# Side-chain swaps in a minibinder against a Pedobacter acyltransferase

The target is a putative GNAT family N-acyltransferase from Pedobacter.

Target sequence: MEEIQIEQIRYELTWRIRHQVMYPDQPFDMIKLPNDADGIHFGLYVGSWITAVVSVFENGQDYQFRKFATLEAQQGKGYGSALLKYIIDYCRDRGAKKIWCNARISAGSFYHKFGLVPVGATYMQYDIEFVKMELNLEQK

Starting binder sequence: GVEELLKKAEKLLKRLEKVPDDKGIIEFIRKKLEKIIRSSAPYIPKKRRKFLLENAKKAKNRTDLYYATLYAWVDLDDAYKALQ

Folding the sequences together gives this model.
Amino acid sequence: MEEIQIEQIRYELTWRIRHQVMYPDQPFDMIKLPNDADGIHFGLYVGSWITAVVSVFENGQDYQFRKFATLEAQQGKGYGSALLKYIIDYCRDRGAKKIWCNARISAGSFYHKFGLVPVGATYMQYDIEFVKMELNLEQK
Amino acid sequence: GVEELLKKAEKLLKRLEKVPDDKGIIEFIRKKLEKIIRSSAPYIPKKRRKFLLENAKKAKNRTDLYYATLYAWVDLDDAYKALQ
Repeated sequence: MEEIQIEQIRYELTWRIRHQVMYPDQPFDMIKLPNDADGIHFGLYVGSWITAVVSVFENGQDYQFRKFATLEAQQGKGYGSALLKYIIDYCRDRGAKKIWCNARISAGSFYHKFGLVPVGATYMQYDIEFVKMELNLEQK
Repeated sequence: GVEELLKKAEKLLKRLEKVPDDKGIIEFIRKKLEKIIRSSAPYIPKKRRKFLLENAKKAKNRTDLYYATLYAWVDLDDAYKALQ
């Protein structure tokens, strides 16, 4: 894994990766979240380039992460793992009781490596199967 | 000053949302962005300006140039707020 740096970033800096990785065919307005200004956003840098992003939203002591994406050409290099570990530690240090996401079933084994477990029923969205996955941080 | 450059970058972002993805139009706007970045020397460090210029030069289409402009806008906005 090349030398990396993870930083809290302005929400505008997450938009390119959201666009390119998650919504390549959507207009510019569709990649923004209405509550972006309320979130805590992180970028993983390789050199000067943001390579992976994630956005974290707190509701009391429950922290949701959304829009977790790594540039396609840079996947499989451990960057997603490093970023996820970082935000879990960040949320724990802020007193979070729970961190969670809406996960594609196909990503379940990845999230499970970090202690997230599925909660509730699976559901379909745009022909993709999802489940809520959670990590309880109170045990620390 | 930095405020004038910031407003110019904002205008380019608004134009890029509306213009067709045409190479002639994109090249015209790219040159305006490059001028903004070079004019930012009093406010943005040389290494950041080099990164911003490389990003502008590598932009292949309207979407690429939008994000190159957005990165420049962010650096200008940060500089503007630091002077307040």

All structures and binding outcomes here are computational estimates, and none has been measured.

Trial 1. Y67V makes the binder far less likely to bind, by the model, so the starting design stays. Binder Y67, on helix 4, lies against target W15, R16, H19 and F28 and hydrogen-bonds to H19. With valine, no reliable bound arrangement emerges. This short, branched side chain probably cannot reach across the same surface, and it has no hydroxyl to offer.

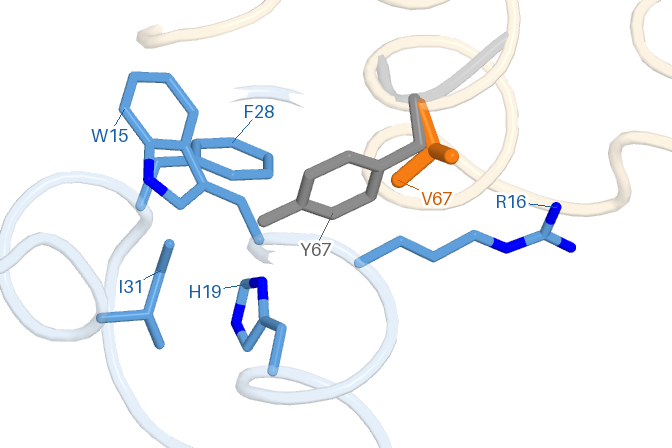
Y67V laid onto the earlier pose, with the old side chain gray, the new one orange, and target W15, R16, H19, F28 and I31 blue. The close-ups each come from a single predicted structure, whose polar contacts are dashed; only those that persist from model to model count as bonds in the text.

Trial 2. F28K/K58M/D78T is more likely to bind, by the model, and becomes the best design so far. On helix 4, binder position 78 trades a salt bridge with target R10 for a hydrogen bond. Binder positions 28 (helix 2) and 58 (helix 3) make no consistent target contact on either side of this comparison. The contacts do not explain the gain, and no single swap can take the credit.

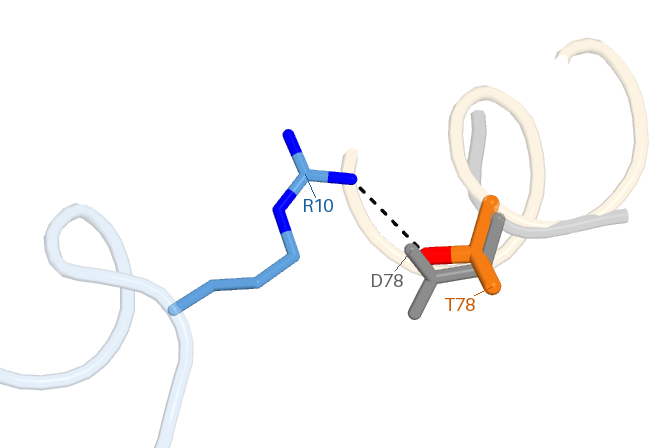
The binder swap D78T beside target R10.

Trial 3. With E17D/V74S, predicted binding becomes far less likely, and both swaps are dropped. Binder V74 on helix 4 rests against target R10 and L13, while binder E17 on helix 1 only grazes target F28. The variant cannot be placed with confidence. Losing valine's nonpolar surface is a plausible cause, though the shorter acid at 17 may contribute.

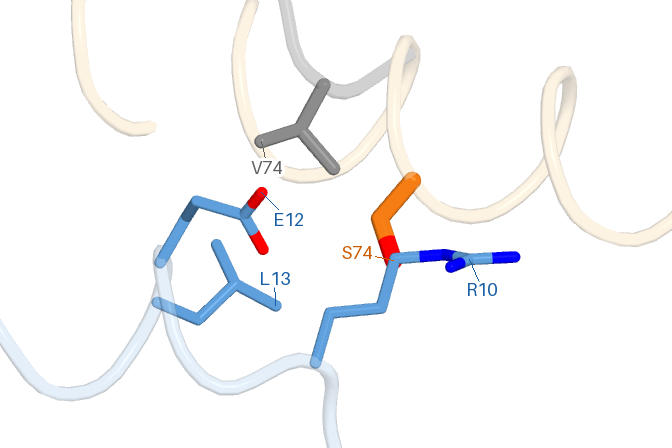
V74S with target R10, E12 and L13.

Trial 4. K50E/K57G raises the modelled likelihood of binding, and both swaps carry forward. Neither of these helix 3 positions touches the target steadily, before or after. Elsewhere, binder E17 comes near the like charge of target D29, which hardly accounts for an improvement. The swaps make the binder less positive and may loosen the helix, but the cause remains unclear.

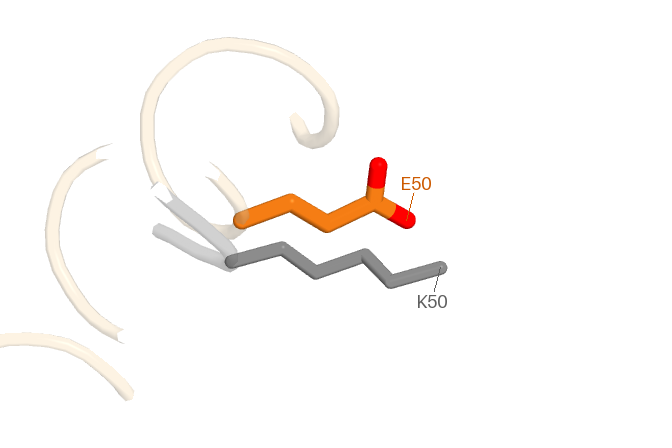
K50E, with no target residue close enough to be drawn.

Trial 5. Y66W leaves the binder far less likely to bind than the best design so far, the model predicts. Binder Y66 on helix 4 leans on target F28, and tryptophan touches both F28 and W15. However, binder M58 loses a contact it has by now made with target W49, and binder E17 is no longer near target D29. The larger ring may disturb how the helices sit, so an added contact need not be a gain.

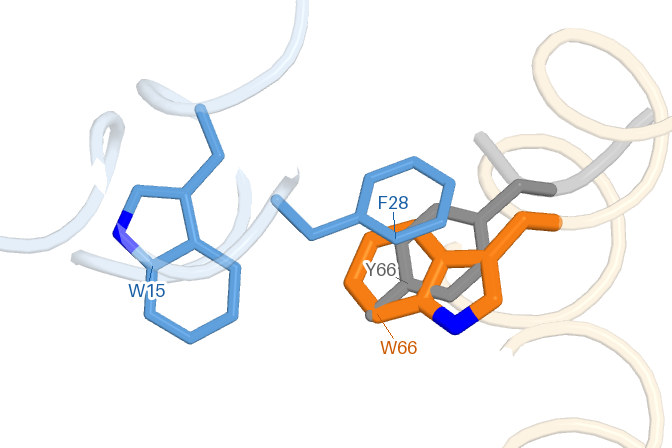
Y66W next to target W15 and F28.

Trial 6. T63Y sharply lowers the predicted chance of binding and is discarded. Binder T63 on helix 4 sits against target F28, and the tyrosine variant has no dependable placement. A spot that accommodates a small threonine probably lacks room for an aromatic ring.

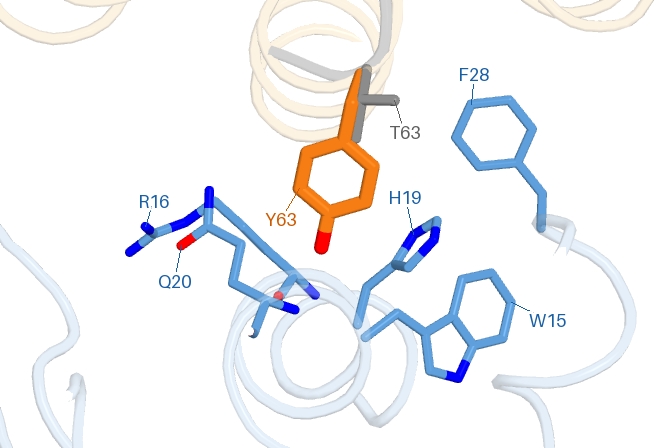
T63Y laid onto the earlier pose, among target W15, R16, H19, Q20 and F28.

Trial 7. F51I/L70Y/D77Y is far less likely to bind, by the model, and is set aside. Beforehand, binder F51 on helix 3 touches target S48 and W49. On helix 4, binder L70 meets target E12 and W15, and binder D77 forms a salt bridge with target R10. No convincing complex is found afterward. Crowding at 70 or the missing charge at 77 could be responsible, but this trial cannot separate the swaps.

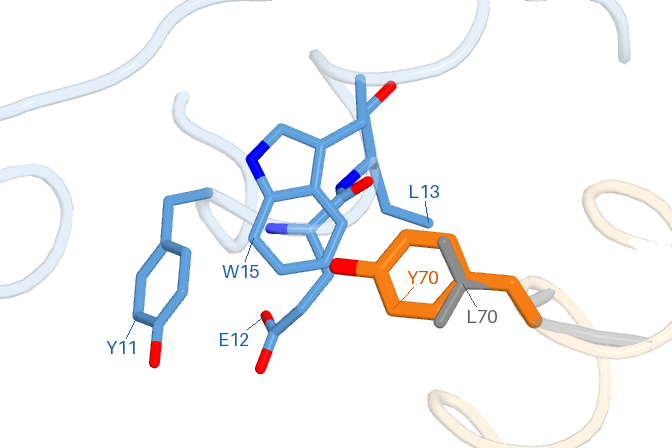
L70Y overlaid on the earlier pose, with target Y11, E12, L13 and W15.

Trial 8. After W73R, the model finds binding far less likely, so tryptophan stays. Binder W73 on helix 4 lies against target E12, and arginine replaces that packing with a salt bridge. Pairing opposite charges looks attractive, but both must shed some water to meet. The broad, rigid ring seems to be worth more here than a flexible ion pair.

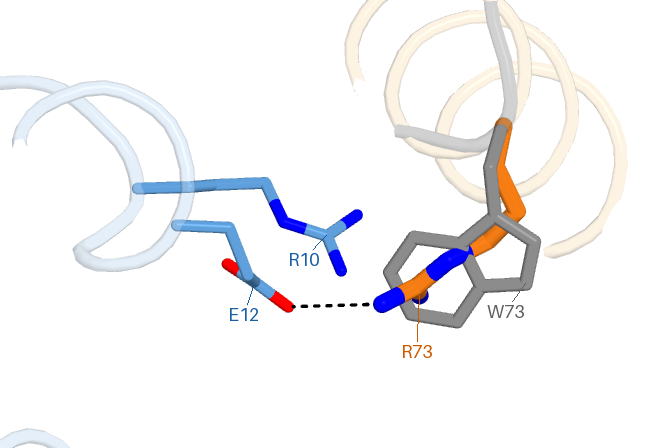
W73R alongside target R10 and E12.

Trial 9. N55F/D64S/Y66Q leaves the predicted likelihood of binding about the same and is not adopted. On helix 3, binder F55 keeps asparagine's contact with target W49 and adds target R16, while binder Y71 gains a hydrogen bond to the backbone of target L13. Against that, binder S64 loses a faint contact with target Q20, and target F28 is only brushed by binder Q66 and no longer packed by binder T63. Gains and losses may cancel.

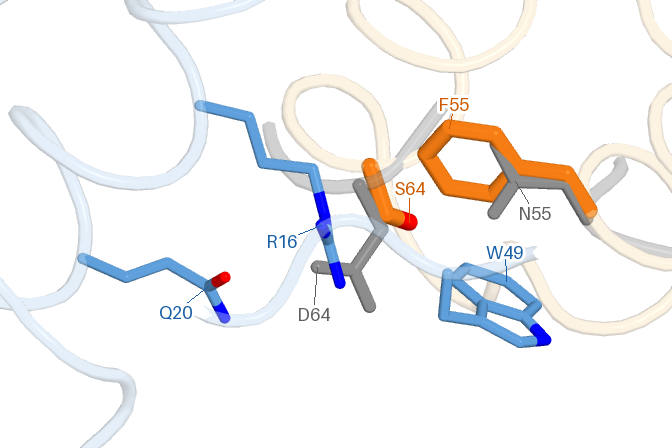
N55F/D64S with target R16, Q20 and W49.

Trial 10. Y67E is far less likely to bind in the model and goes no further. Glutamate forms a salt bridge with target R16 and touches W49, but gives up target W15, H19 and F28. The binder shifts, so that its F51 and M58 leave target W49 as its Y71 arrives there. As with valine, the likely problem is the missing tyrosine ring, which a new charge pair does not make up for.

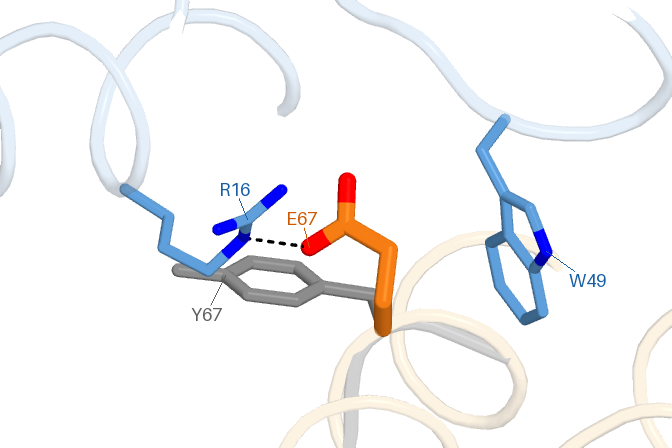
Y67E with target R16 and W49, the old binder laid onto the new pose.

Trial 11. For Y66V/D77W, the computed chance of binding falls steeply, and neither swap is kept. Binder Y66 normally contacts target F28, and binder D77 both touches target R10 and pairs with its charge. The variant yields no trustworthy complex. Valine has less reach and tryptophan cannot form a salt bridge, so either could matter.

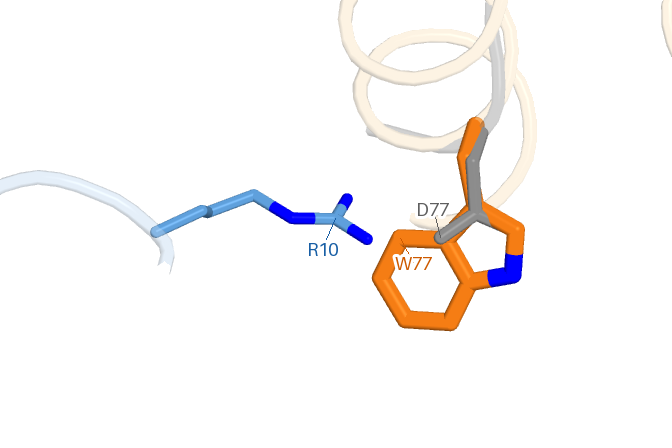
D77W laid onto the earlier pose beside target R10.

Trial 12. E17W/R62I/T78D is predicted to be far less likely to bind than the best design so far. In that design, binder E17 and R62 (helix 4) both touch target F28, and binder T78 hydrogen-bonds to target R10. The variant's placement is uncertain. Because the starting design accommodates D78, suspicion falls on the nonpolar replacements around target F28, although neither is tested alone.

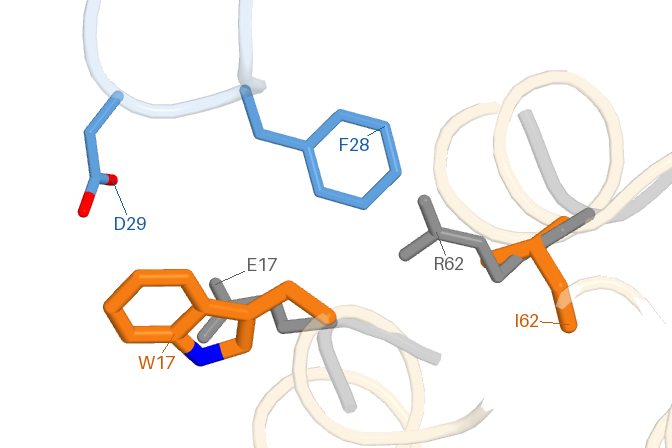
E17W/R62I near target F28 and D29.

Trial 13. F51I alone is about as likely to bind, by the model, and phenylalanine is retained. Isoleucine touches the same target residues, S48 and W49, so a sizeable nonpolar side chain seems sufficient without an aromatic ring. This also suggests that the loss in trial 7 comes mainly from L70Y, D77Y or both.

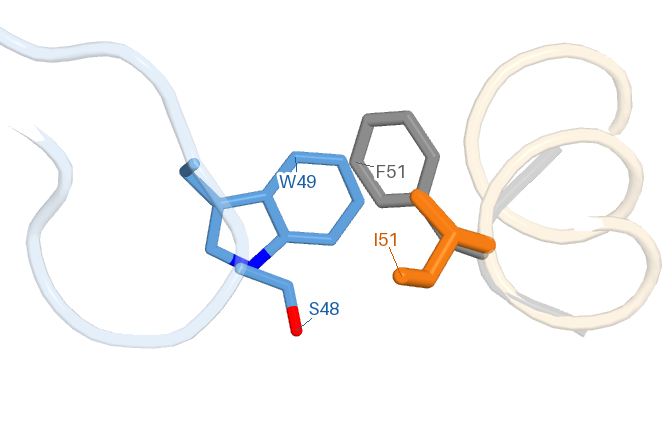
F51I against target S48 and W49.

Trial 14. E54M/Y67Q/D77W makes modelled binding far less likely and is rejected. The original residues span the interface: binder E54 on helix 3 meets target W49, binder Y67 meets target W15, R16, H19 and F28, and binder D77 pairs with target R10. The model settles on no clear arrangement afterward. Earlier single swaps make Y67Q a strong suspect, without clearing the others.

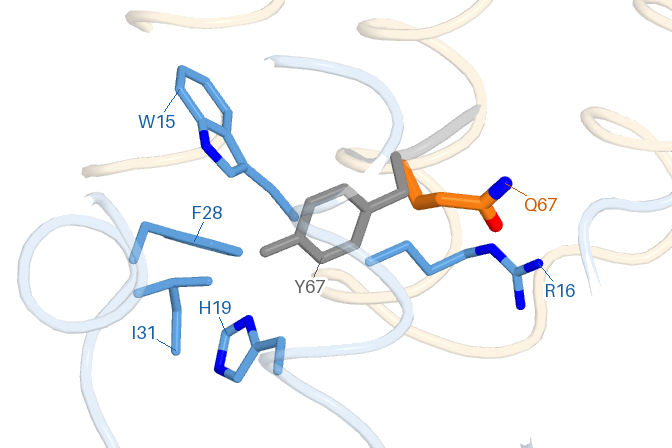
Y67Q overlaid on the earlier pose, with target W15, R16, H19, F28 and I31.

Trial 15. With N55D, the binder is more likely to bind, by the model, and this becomes the best design so far. Aspartate is nearly the same size as asparagine and keeps the contact with target W49, while its negative charge adds a salt bridge to target R16. Binder Y71 now rests against that arginine instead of hydrogen-bonding to it. The gain plausibly comes from adding a complementary charge without sacrificing packing.

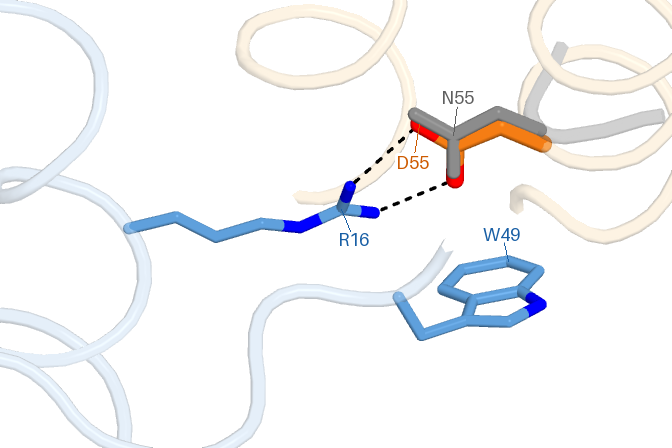
N55D with target R16 and W49.

Trial 16. E17F/V74Y greatly reduces the predicted likelihood of binding and is not carried forward. Binder position 17 still touches target F28, while binder Y74 keeps target R10 and L13 but loses E12. Binder W73 gains target R10, yet binder E54 and M58 leave target W49, and binder L70 leaves target W15. Extra bulk at either swapped position may pry other parts of the interface apart.

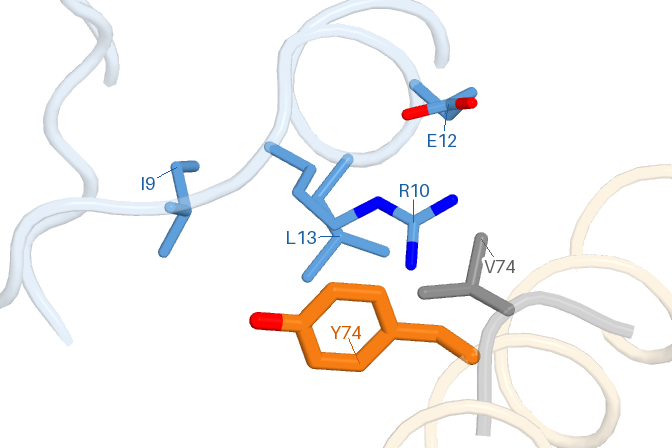
V74Y among target I9, R10, E12 and L13.

Trial 17. Y67L/V74L is far less likely to bind, the model says, and the best design so far stands. No credible complex forms to replace the contacts of binder Y67 around target H19, or of binder V74 with target R10, E12 and L13. Leucine lacks tyrosine's flat ring and hydroxyl and is larger than valine, which suggests that nonpolar character alone is not enough.

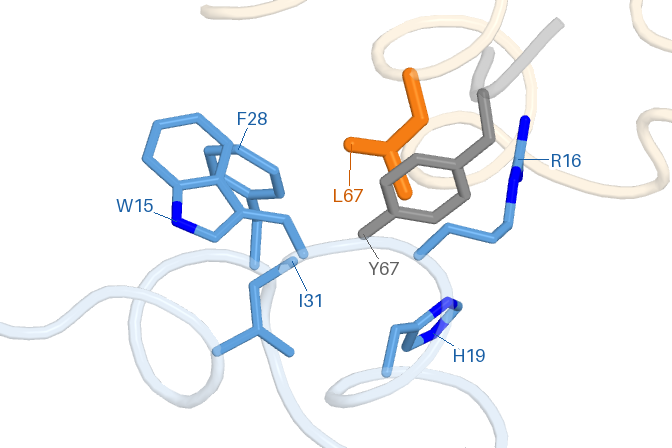
Y67L laid onto the earlier pose, with target W15, R16, H19, F28 and I31.

Trial 18. F51V/D64Y/Y67F comes out far less likely to bind in the prediction and is dropped. Binder V51 still meets target S48 and W49, and binder Y64 on helix 4 only skims target Q20. Binder F67 keeps tyrosine's packing partners and adds target I31, but cannot hydrogen-bond to target H19. That hydroxyl may matter, although the smaller residue at 51 and the larger one at 64 are also candidates.

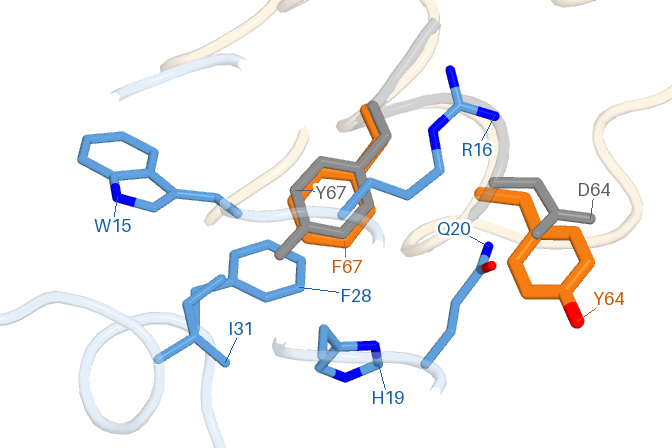
D64Y/Y67F with target W15, R16, H19, Q20, F28 and I31.

Trial 19. D64Q/V74S is less likely to bind, by the model, and is not kept. Binder position 64 remains marginal, just reaching target R16. Binder S74 touches and hydrogen-bonds to target R10 but loses target E12 and L13. Binder W73 also gains target R10, while binder L70 loses target W15. Together with the other variants at 74, this hints that valine's compact nonpolar shape suits the site, though that position never changes alone.

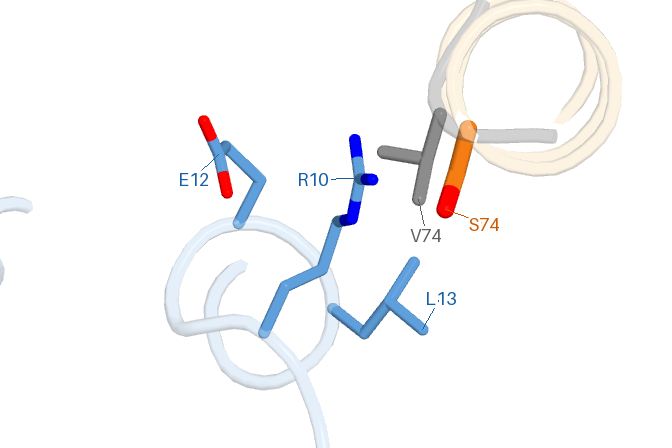
V74S beside target R10, E12 and L13.

The best design overall comes from trial 15 and carries F28K/K50E/N55D/K57G/K58M/D78T. By the model, it is far more likely to bind than the starting design, and its interface is predicted with confidence.

Final binder sequence: GVEELLKKAEKLLKRLEKVPDDKGIIEKIRKKLEKIIRSSAPYIPKKRREFLLEDAGMAKNRTDLYYATLYAWVDLDTAYKALQ

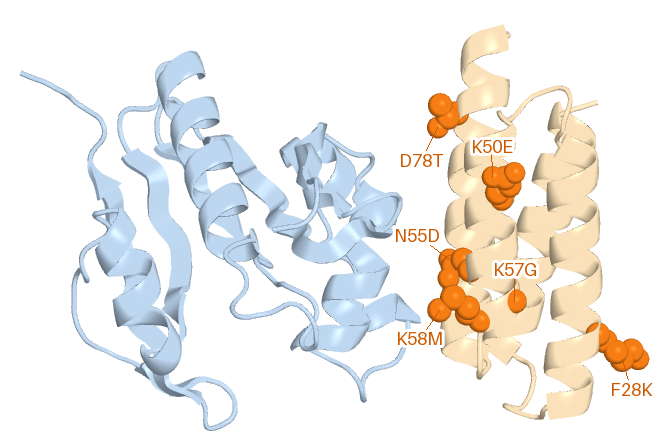
The whole final complex, with the target pale blue, the binder pale orange and the side chains that differ from the start as orange spheres.

The predictions favor a binder whose helix 4 carries most of the interface. Their clearest preference is tyrosine at 67, lying against target W15, R16, H19 and F28 with a hydrogen bond to H19. Single swaps also support threonine over tyrosine at 63 and tyrosine over tryptophan at 66, both against target F28, and tryptophan over arginine at 73, against target E12. Combined swaps point less firmly to keeping binder L70 and V74 for nonpolar packing, and binder D77 and T78 as charged and polar partners for target R10.

On helix 3, the predictions favor aspartate at 55 to pair with target R16, and accept phenylalanine or isoleucine at 51. These positions join binder E54 and M58 around target W49. The changes to avoid, by the model, are adding bulk at closely fitted helix 4 positions and trading aromatic packing for a salt bridge. A new charge pair is favored where the existing packing survives.